An arginine in a loop of ribosome modulation factor sits at the heart of the site we are looking at, with antibody carboxylates and aromatic rings gathered around it. Our binder is an antibody Fv, and we compare a series of its mutants, each against the best design so far. All structures and binding effects here are computed, and nothing has been measured.

The target: MARDIKLGWDVESLNKAYRQGYMAAVMGMARERCPYRGEVVVAAWEAGWEDGEQALRQDAPGLSDRIA

The starting antibody: VH: EVQLVESGGGLVQPGGSLRLSCAASGFTFSNFEMNWVRQAPGKGLEWVGEIFPDFLDSTTHYAESVKGRFTISRDDSKNSLYLQMNSLKTEDTAVYYCARLHSFGVKDLLPNYNKSPWGQGTTVTVSS VL: DIVMTQTPLSLSVTPGQPASISCKSSQSLLSRQGKNLLNWVLQKPGQSPQRLIYEASNRDSGVPDRFSGSGSGTDFTLKISRVEAEDVGVYYCMQNLQPPTFGQGTKLEIK

Modelled complex:
Amino acid sequence: MARDIKLGWDVESLNKAYRQGYMAAVMGMARERCPYRGEVVVAAWEAGWEDGEQALRQDAPGLSDRIA
Amino acid sequence: EVQLVESGGGLVQPGGSLRLSCAASGFTFSNFEMNWVRQAPGKGLEWVGEIFPDFLDSTTHYAESVKGRFTISRDDSKNSLYLQMNSLKTEDTAVYYCARLHSFGVKDLLPNYNKSPWGQGTTVTVSS
Amino acid sequence: DIVMTQTPLSLSVTPGQPASISCKSSQSLLSRQGKNLLNWVLQKPGQSPQRLIYEASNRDSGVPDRFSGSGSGTDFTLKISRVEAEDVGVYYCMQNLQPPTFGQGTKLEIK
């Protein structure tokens, strides 16, 4: 059944998606430009994006350097 | 200055293949998603596909009309975007543009991030 | 796919007069960040397309202030307050929320 397939997401893939979302926000990509499909990996990516957007608003020196 | 220059267009028979190139300059190519857009003679603009930056695994998406026949790739070391077109049909006859179509949300922080350059186009004719 | 519908498809304008082009999308273009992901693109005769307006209402650098964009959600308008000869060409609206799609184009001519 399709539900059994959903149990296959590993932690490494989700951590990668999170880091990519974080970096996408730092690079100024819109949240809607997530490259992934699938509710679990998209949620991980979007969580990273939210954190990256927040860090950019706080003007962290490392993030500013990567942006600039 | 920001520039995109397409090349590789030509005349090809139906069922044939052709590879287009797009040379980028004046911006940090590796940071940006890139697009192919085409325009059939006398018609409007049609999006063909996109490729994301390497940090997003160079993920690609395609218009349904070209899925399975066209492949977009990039070589960031050469600031180049490619379109491999296989199983060409007469309906693929068009001018093909490479373009940056997306504005980033952090528009005041990076030089050139908010520009939307298009190349001059390269013509593909698929005809017997 | 998000369908973009432009009206009119052709427009003939006396120089100095205003022009208005409508673009309607089959679904809302409002992003989660509250931005309308709608661009206006002009293709002048014999030239490549060039973006004029992004995020519904922001003019690109170098675009004259006689061009203005407005609208939200599904209904958008491009206005030219005083048409000049250099404004001739085909105007496309384009959505940028998901895989990009373009309107059919509006051809602007001087009469």

Numbering runs sequentially along each chain, without an antibody scheme. That arginine is target R33, which forms salt bridges with heavy-chain E33 and E50. Nearby, CDR-H2 covers a nonpolar patch made of target M23, A24, M27, M29 and P35, while CDR-L1 meets target R31, E32 and W49.

## Light-chain Q98Y

We begin in CDR-L3, where light-chain Q98Y is predicted to be neutral. The glutamine only grazes target E32 and R33, whereas the tyrosine rests against target R37. That new contact brings no clear advantage, so we keep the starting design.

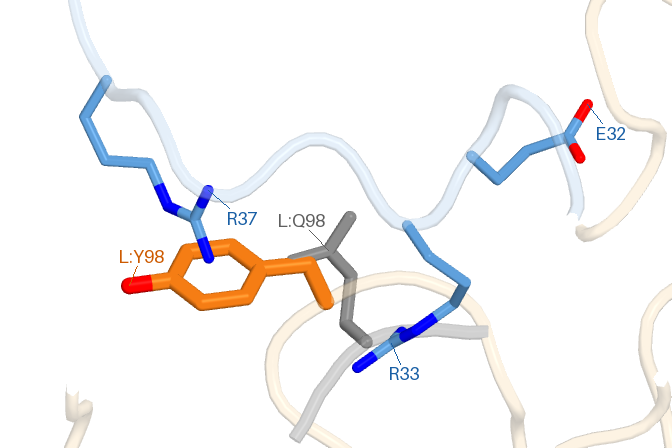
Light-chain Q98Y is shown with the old side chain in gray, the new one in orange, and target E32, R33 and R37 in blue. Here and below, any dashes link polar atoms that lie close in one sampled model; the text goes by what most predictions agree on, which may be fewer bonds.

## Heavy-chain H102W

The calculation disfavors heavy-chain H102W, in CDR-H3. The histidine lies against target R33, but the mutant cannot be placed reliably. Tryptophan may be too bulky beside such a closely surrounded arginine. Histidine stays.

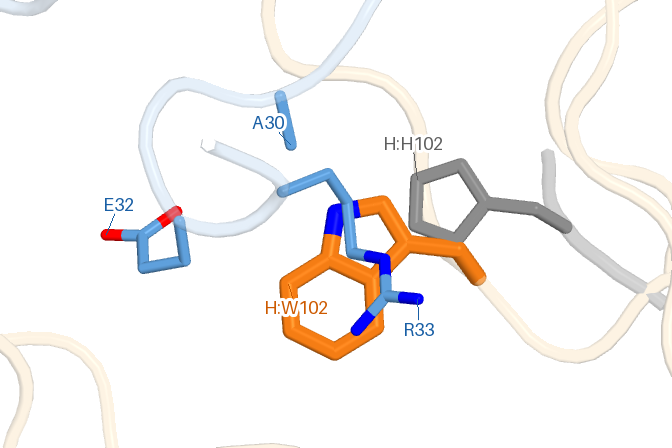
Heavy-chain H102W appears with target A30, E32 and R33.

## Light-chain R32Q

Light-chain R32Q, in CDR-L1, leaves predicted affinity about the same. The arginine has a salt bridge to target E46 but also sits near the positive charge of target R31. Glutamine gives up both, while preserving the packing against R31 and a backbone hydrogen bond to target E32. Perhaps the lost attraction and the relieved repulsion cancel. We leave this swap behind.

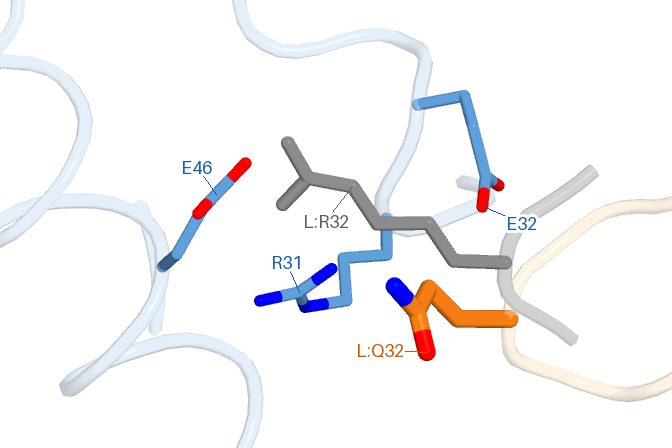
Light-chain R32Q is drawn with target R31, E32 and E46.

## Heavy-chain N31I and light-chain Q33M

Together, heavy-chain N31I and light-chain Q33M are predicted to be deleterious. The CDR-H1 asparagine touches target M27, and the CDR-L1 glutamine contacts target W49 and hydrogen-bonds to the backbone of target R31. Methionine cannot donate that bond, but with simultaneous swaps and no trustworthy structure, we cannot assign the blame. Neither is kept.

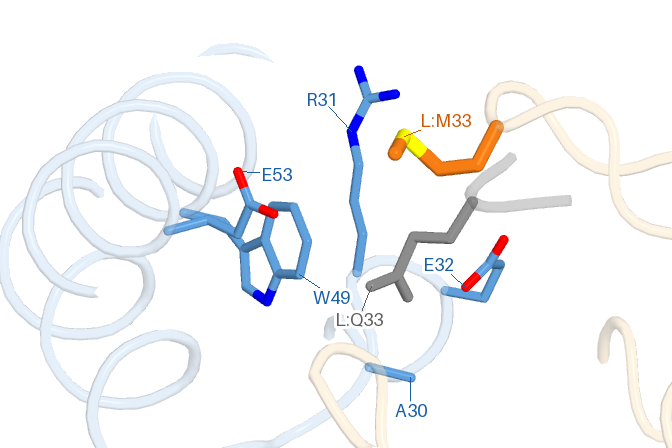
Light-chain Q33M is shown with target A30, R31, E32, W49 and E53.

## Light-chain R32W

With light-chain R32W, predicted affinity is higher. Tryptophan loses the salt bridge to target E46, retains the packing on target R31 and the backbone bond to target E32, and now reaches target W49. Since removing the charge with glutamine makes little difference, the broad ring's extra packing is a plausible cause, although the antibody also shifts on the target. This mutant becomes the best design so far.

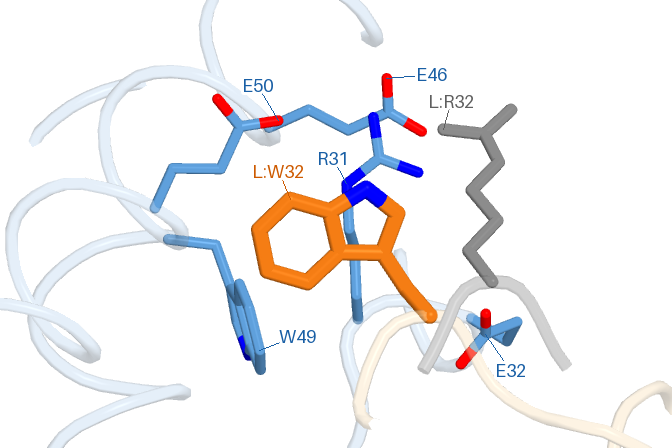
Light-chain R32W appears among target R31, E32, E46, W49 and E50.

## Heavy-chain D57M

Heavy-chain D57M, in CDR-H2, is predicted to be strongly deleterious. The aspartate forms a salt bridge with target K16 and hydrogen bonds with target Q20 and Y36. We have no dependable structure for the mutant, but methionine offers neither the charge nor comparable hydrogen bonding, which likely explains the loss. We keep aspartate.

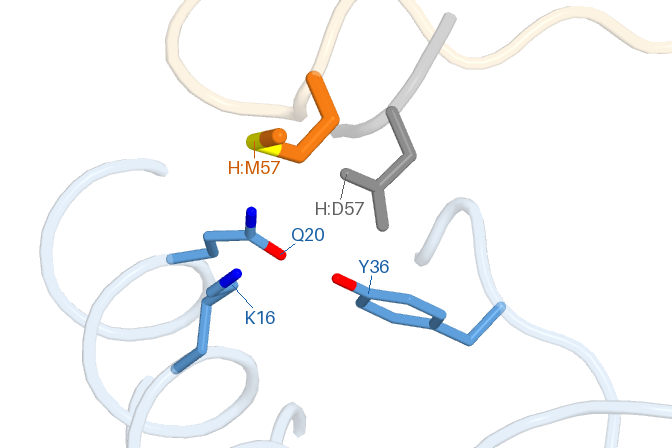
Heavy-chain D57M is drawn with target K16, Q20 and Y36.

## Heavy-chain E50D

Predicted affinity is lower for heavy-chain E50D, also in CDR-H2. Both acids form the salt bridge to target R33. Elsewhere, light-chain Q98 gains a backbone hydrogen bond to that arginine, and heavy-chain D57 loses its bond to target Y36. These contacts give no clear explanation, though the shorter side chain may force its surroundings to adjust. Glutamate remains.

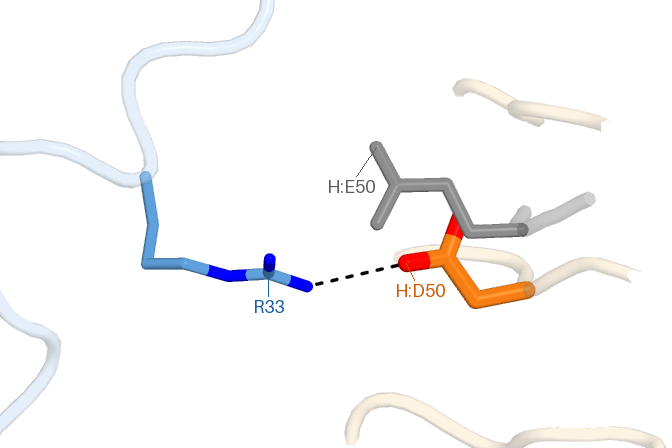
Heavy-chain E50D is shown beside target R33.

## Heavy-chain Y113F

In CDR-H3, heavy-chain Y113F is neither favored nor disfavored by the calculation. Either ring lies against target M27, suggesting that the hydroxyl adds little. The bond from heavy-chain D57 to target Y36 disappears here too, so losing it need not be costly. We stay with tyrosine.

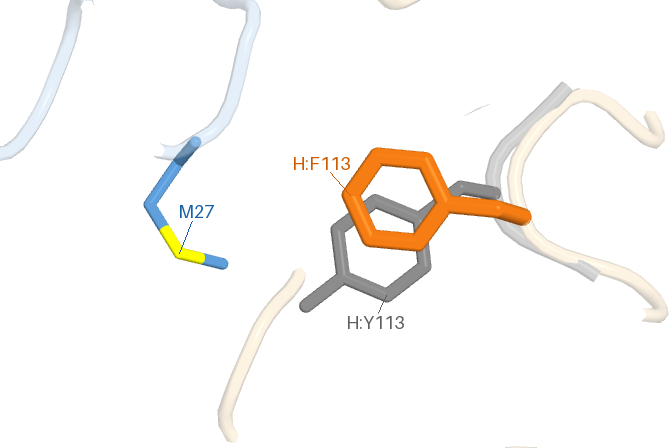
Heavy-chain Y113F appears beside target M27.

## Light-chain P99E

Light-chain P99E, in CDR-L3, is predicted to be beneficial. Proline only brushes target R33 and R37, whereas glutamate forms a salt bridge with R37. Its neighbor, light-chain Q98, also gains a backbone hydrogen bond to target R33. The complementary charge probably helps, and replacing proline may let the loop settle differently. We carry this swap forward alongside light-chain R32W.

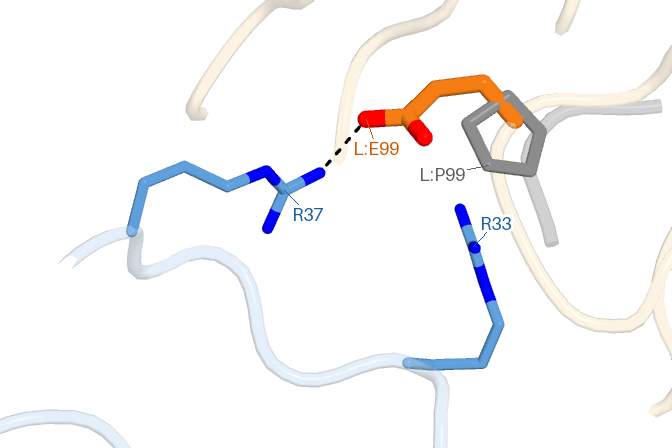
Light-chain P99E is drawn with target R33 and R37.

## Heavy-chain N31W

Heavy-chain N31W is predicted to be neutral. In the best design so far, this CDR-H1 asparagine scarcely reaches target M27. Tryptophan makes fuller contact, yet extra packing here seems to count for little, and we do not adopt it.

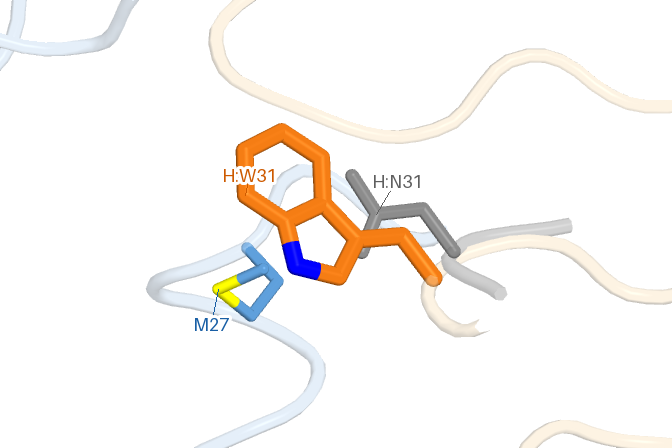
Heavy-chain N31W is shown next to target M27.

## Light-chain Q33N

Predicted affinity hardly changes with light-chain Q33N. Glutamine leans on target W49, while the shorter asparagine only skims target W49 and E53. That packing appears dispensable, perhaps because light-chain W32 also covers the same ring. Glutamine is retained.

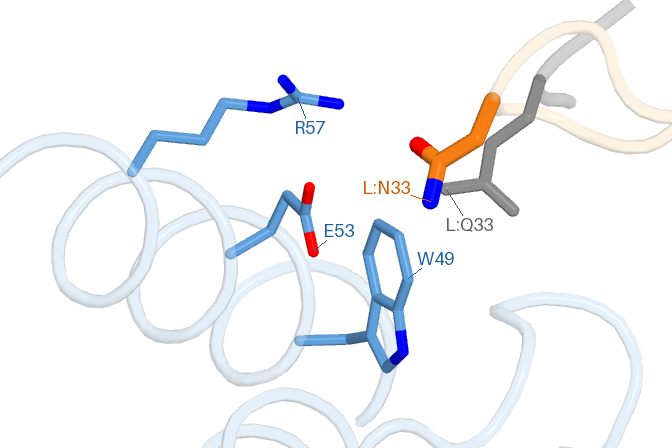
Light-chain Q33N appears with target W49, E53 and R57.

## Heavy-chain F104Y and light-chain Q98K

The pair of heavy-chain F104Y and light-chain Q98K is favored by the calculation. In CDR-H3, tyrosine sits against target M29 just as phenylalanine does. In CDR-L3, the backbone hydrogen bond to target R33 is lost, leaving lysine in only faint contact with it. The contacts do not explain the gain, and we cannot credit either swap alone. Both enter the best design so far.

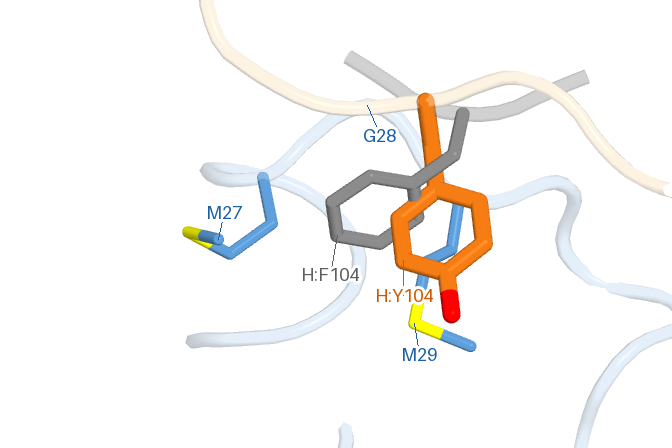
Heavy-chain F104Y is drawn with target M27, G28 and M29.

## Light-chain S31D

Light-chain S31D, in CDR-L1, lowers predicted affinity. The small serine lies just within reach of target E32, and aspartate puts a larger, negative group beside that acid. Repulsion, crowding or both may be responsible. Heavy-chain H61 also loses its packing against target R37. We keep serine.

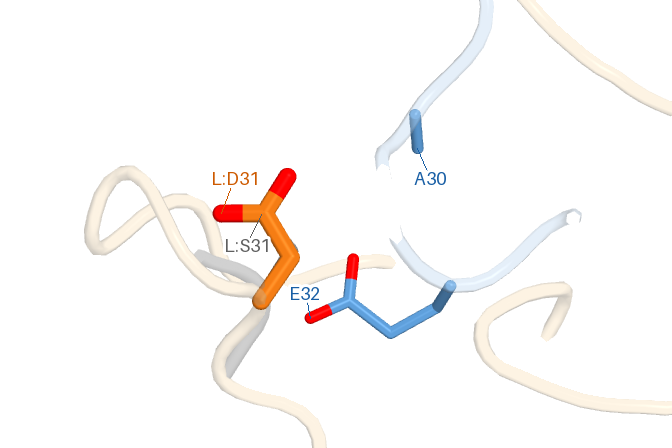
Light-chain S31D is shown with target A30 and E32.

## Heavy-chain F52I

The calculation strongly disfavors heavy-chain F52I. This CDR-H2 phenylalanine spans target M29, R33 and P35, but isoleucine reaches only M29. In addition, heavy-chain H61 loses its hydrogen bond to the target P35 backbone and its packing on target R37, and heavy-chain H102 loses its hydrogen bond to target R33. The flat ring seems to organize this whole neighborhood, and it stays.

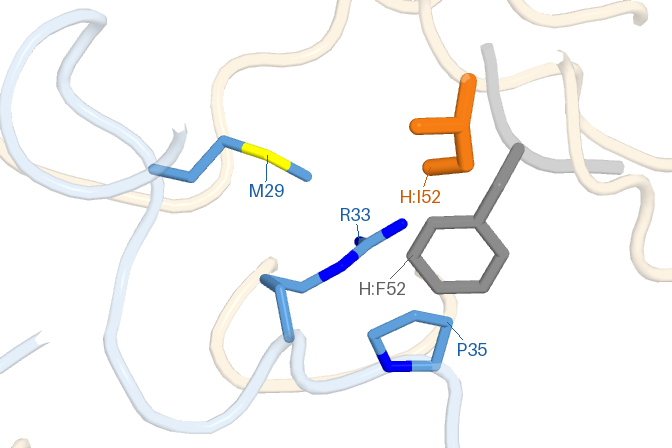
Heavy-chain F52I appears with target M29, R33 and P35.

## Heavy-chain F55M

Heavy-chain F55M, in the same loop, is predicted to be deleterious. Methionine preserves the backbone hydrogen bond to target Q20 and the contacts with target M23 and M27, but misses target A24. A ring probably fills the shallow space over that alanine better than a flexible chain does. A new contact between heavy-chain Y104 and target M27 does not make up the difference, so we retain phenylalanine.

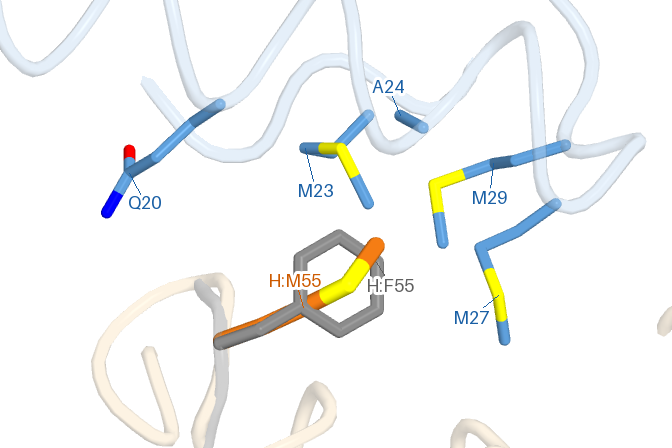
Heavy-chain F55M is drawn with target Q20, M23, A24, M27 and M29.

## Light-chain S31H

Predicted affinity is much lower with light-chain S31H. Histidine presses against target E32, which serine only grazes. Heavy-chain F55 and V106 gain contacts with target M29 and G28, respectively, but heavy-chain H61 stops packing on target R37, and light-chain Q33 leaves target W49. With aspartate also disfavored, we might infer that larger side chains here disturb the fit. Serine stays.

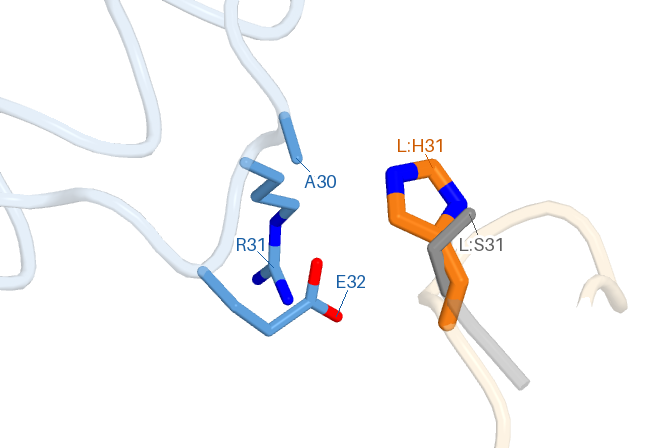
Light-chain S31H is shown with target A30, R31 and E32.

## What the predictions favor

The best design overall carries light-chain R32W, Q98K and P99E with heavy-chain F104Y. Its predicted affinity is much higher than that of the start, and its interface is modelled with moderate confidence.

Its sequence: VH: EVQLVESGGGLVQPGGSLRLSCAASGFTFSNFEMNWVRQAPGKGLEWVGEIFPDFLDSTTHYAESVKGRFTISRDDSKNSLYLQMNSLKTEDTAVYYCARLHSYGVKDLLPNYNKSPWGQGTTVTVSS VL: DIVMTQTPLSLSVTPGQPASISCKSSQSLLSWQGKNLLNWVLQKPGQSPQRLIYEASNRDSGVPDRFSGSGSGTDFTLKISRVEAEDVGVYYCMQNLKEPTFGQGTKLEIK

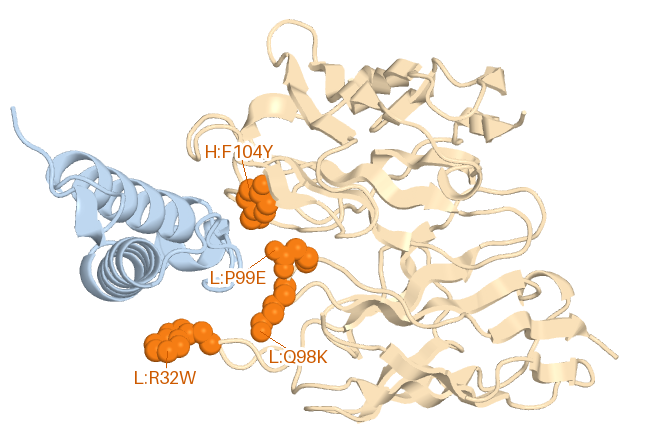
The whole final complex shows the target in pale blue, the antibody in pale orange, and side chains that differ from the start as orange spheres.

So what does this target want from a binder? Around target R33, the predictions favor the arrangement of heavy-chain glutamates at 33 and 50, phenylalanine at 52 and histidine at 102. They favor an aromatic ring at heavy-chain 55 over the methionine-rich helix, and an acid at heavy-chain 57 facing target K16 and Q20. The preferred light-chain residues are a broad aromatic at 32 against target R31 and W49, glutamate at 99 opposite target R37, and a small, uncharged serine at 31. Heavy-chain Y104 and light-chain K98 are supported only as a pair.

The calculations argue against shortening heavy-chain E50, enlarging heavy-chain H102 to tryptophan, making heavy-chain D57 nonpolar, removing the rings of heavy-chain F52 or F55, and placing bulk or negative charge at light-chain 31, beside target E32.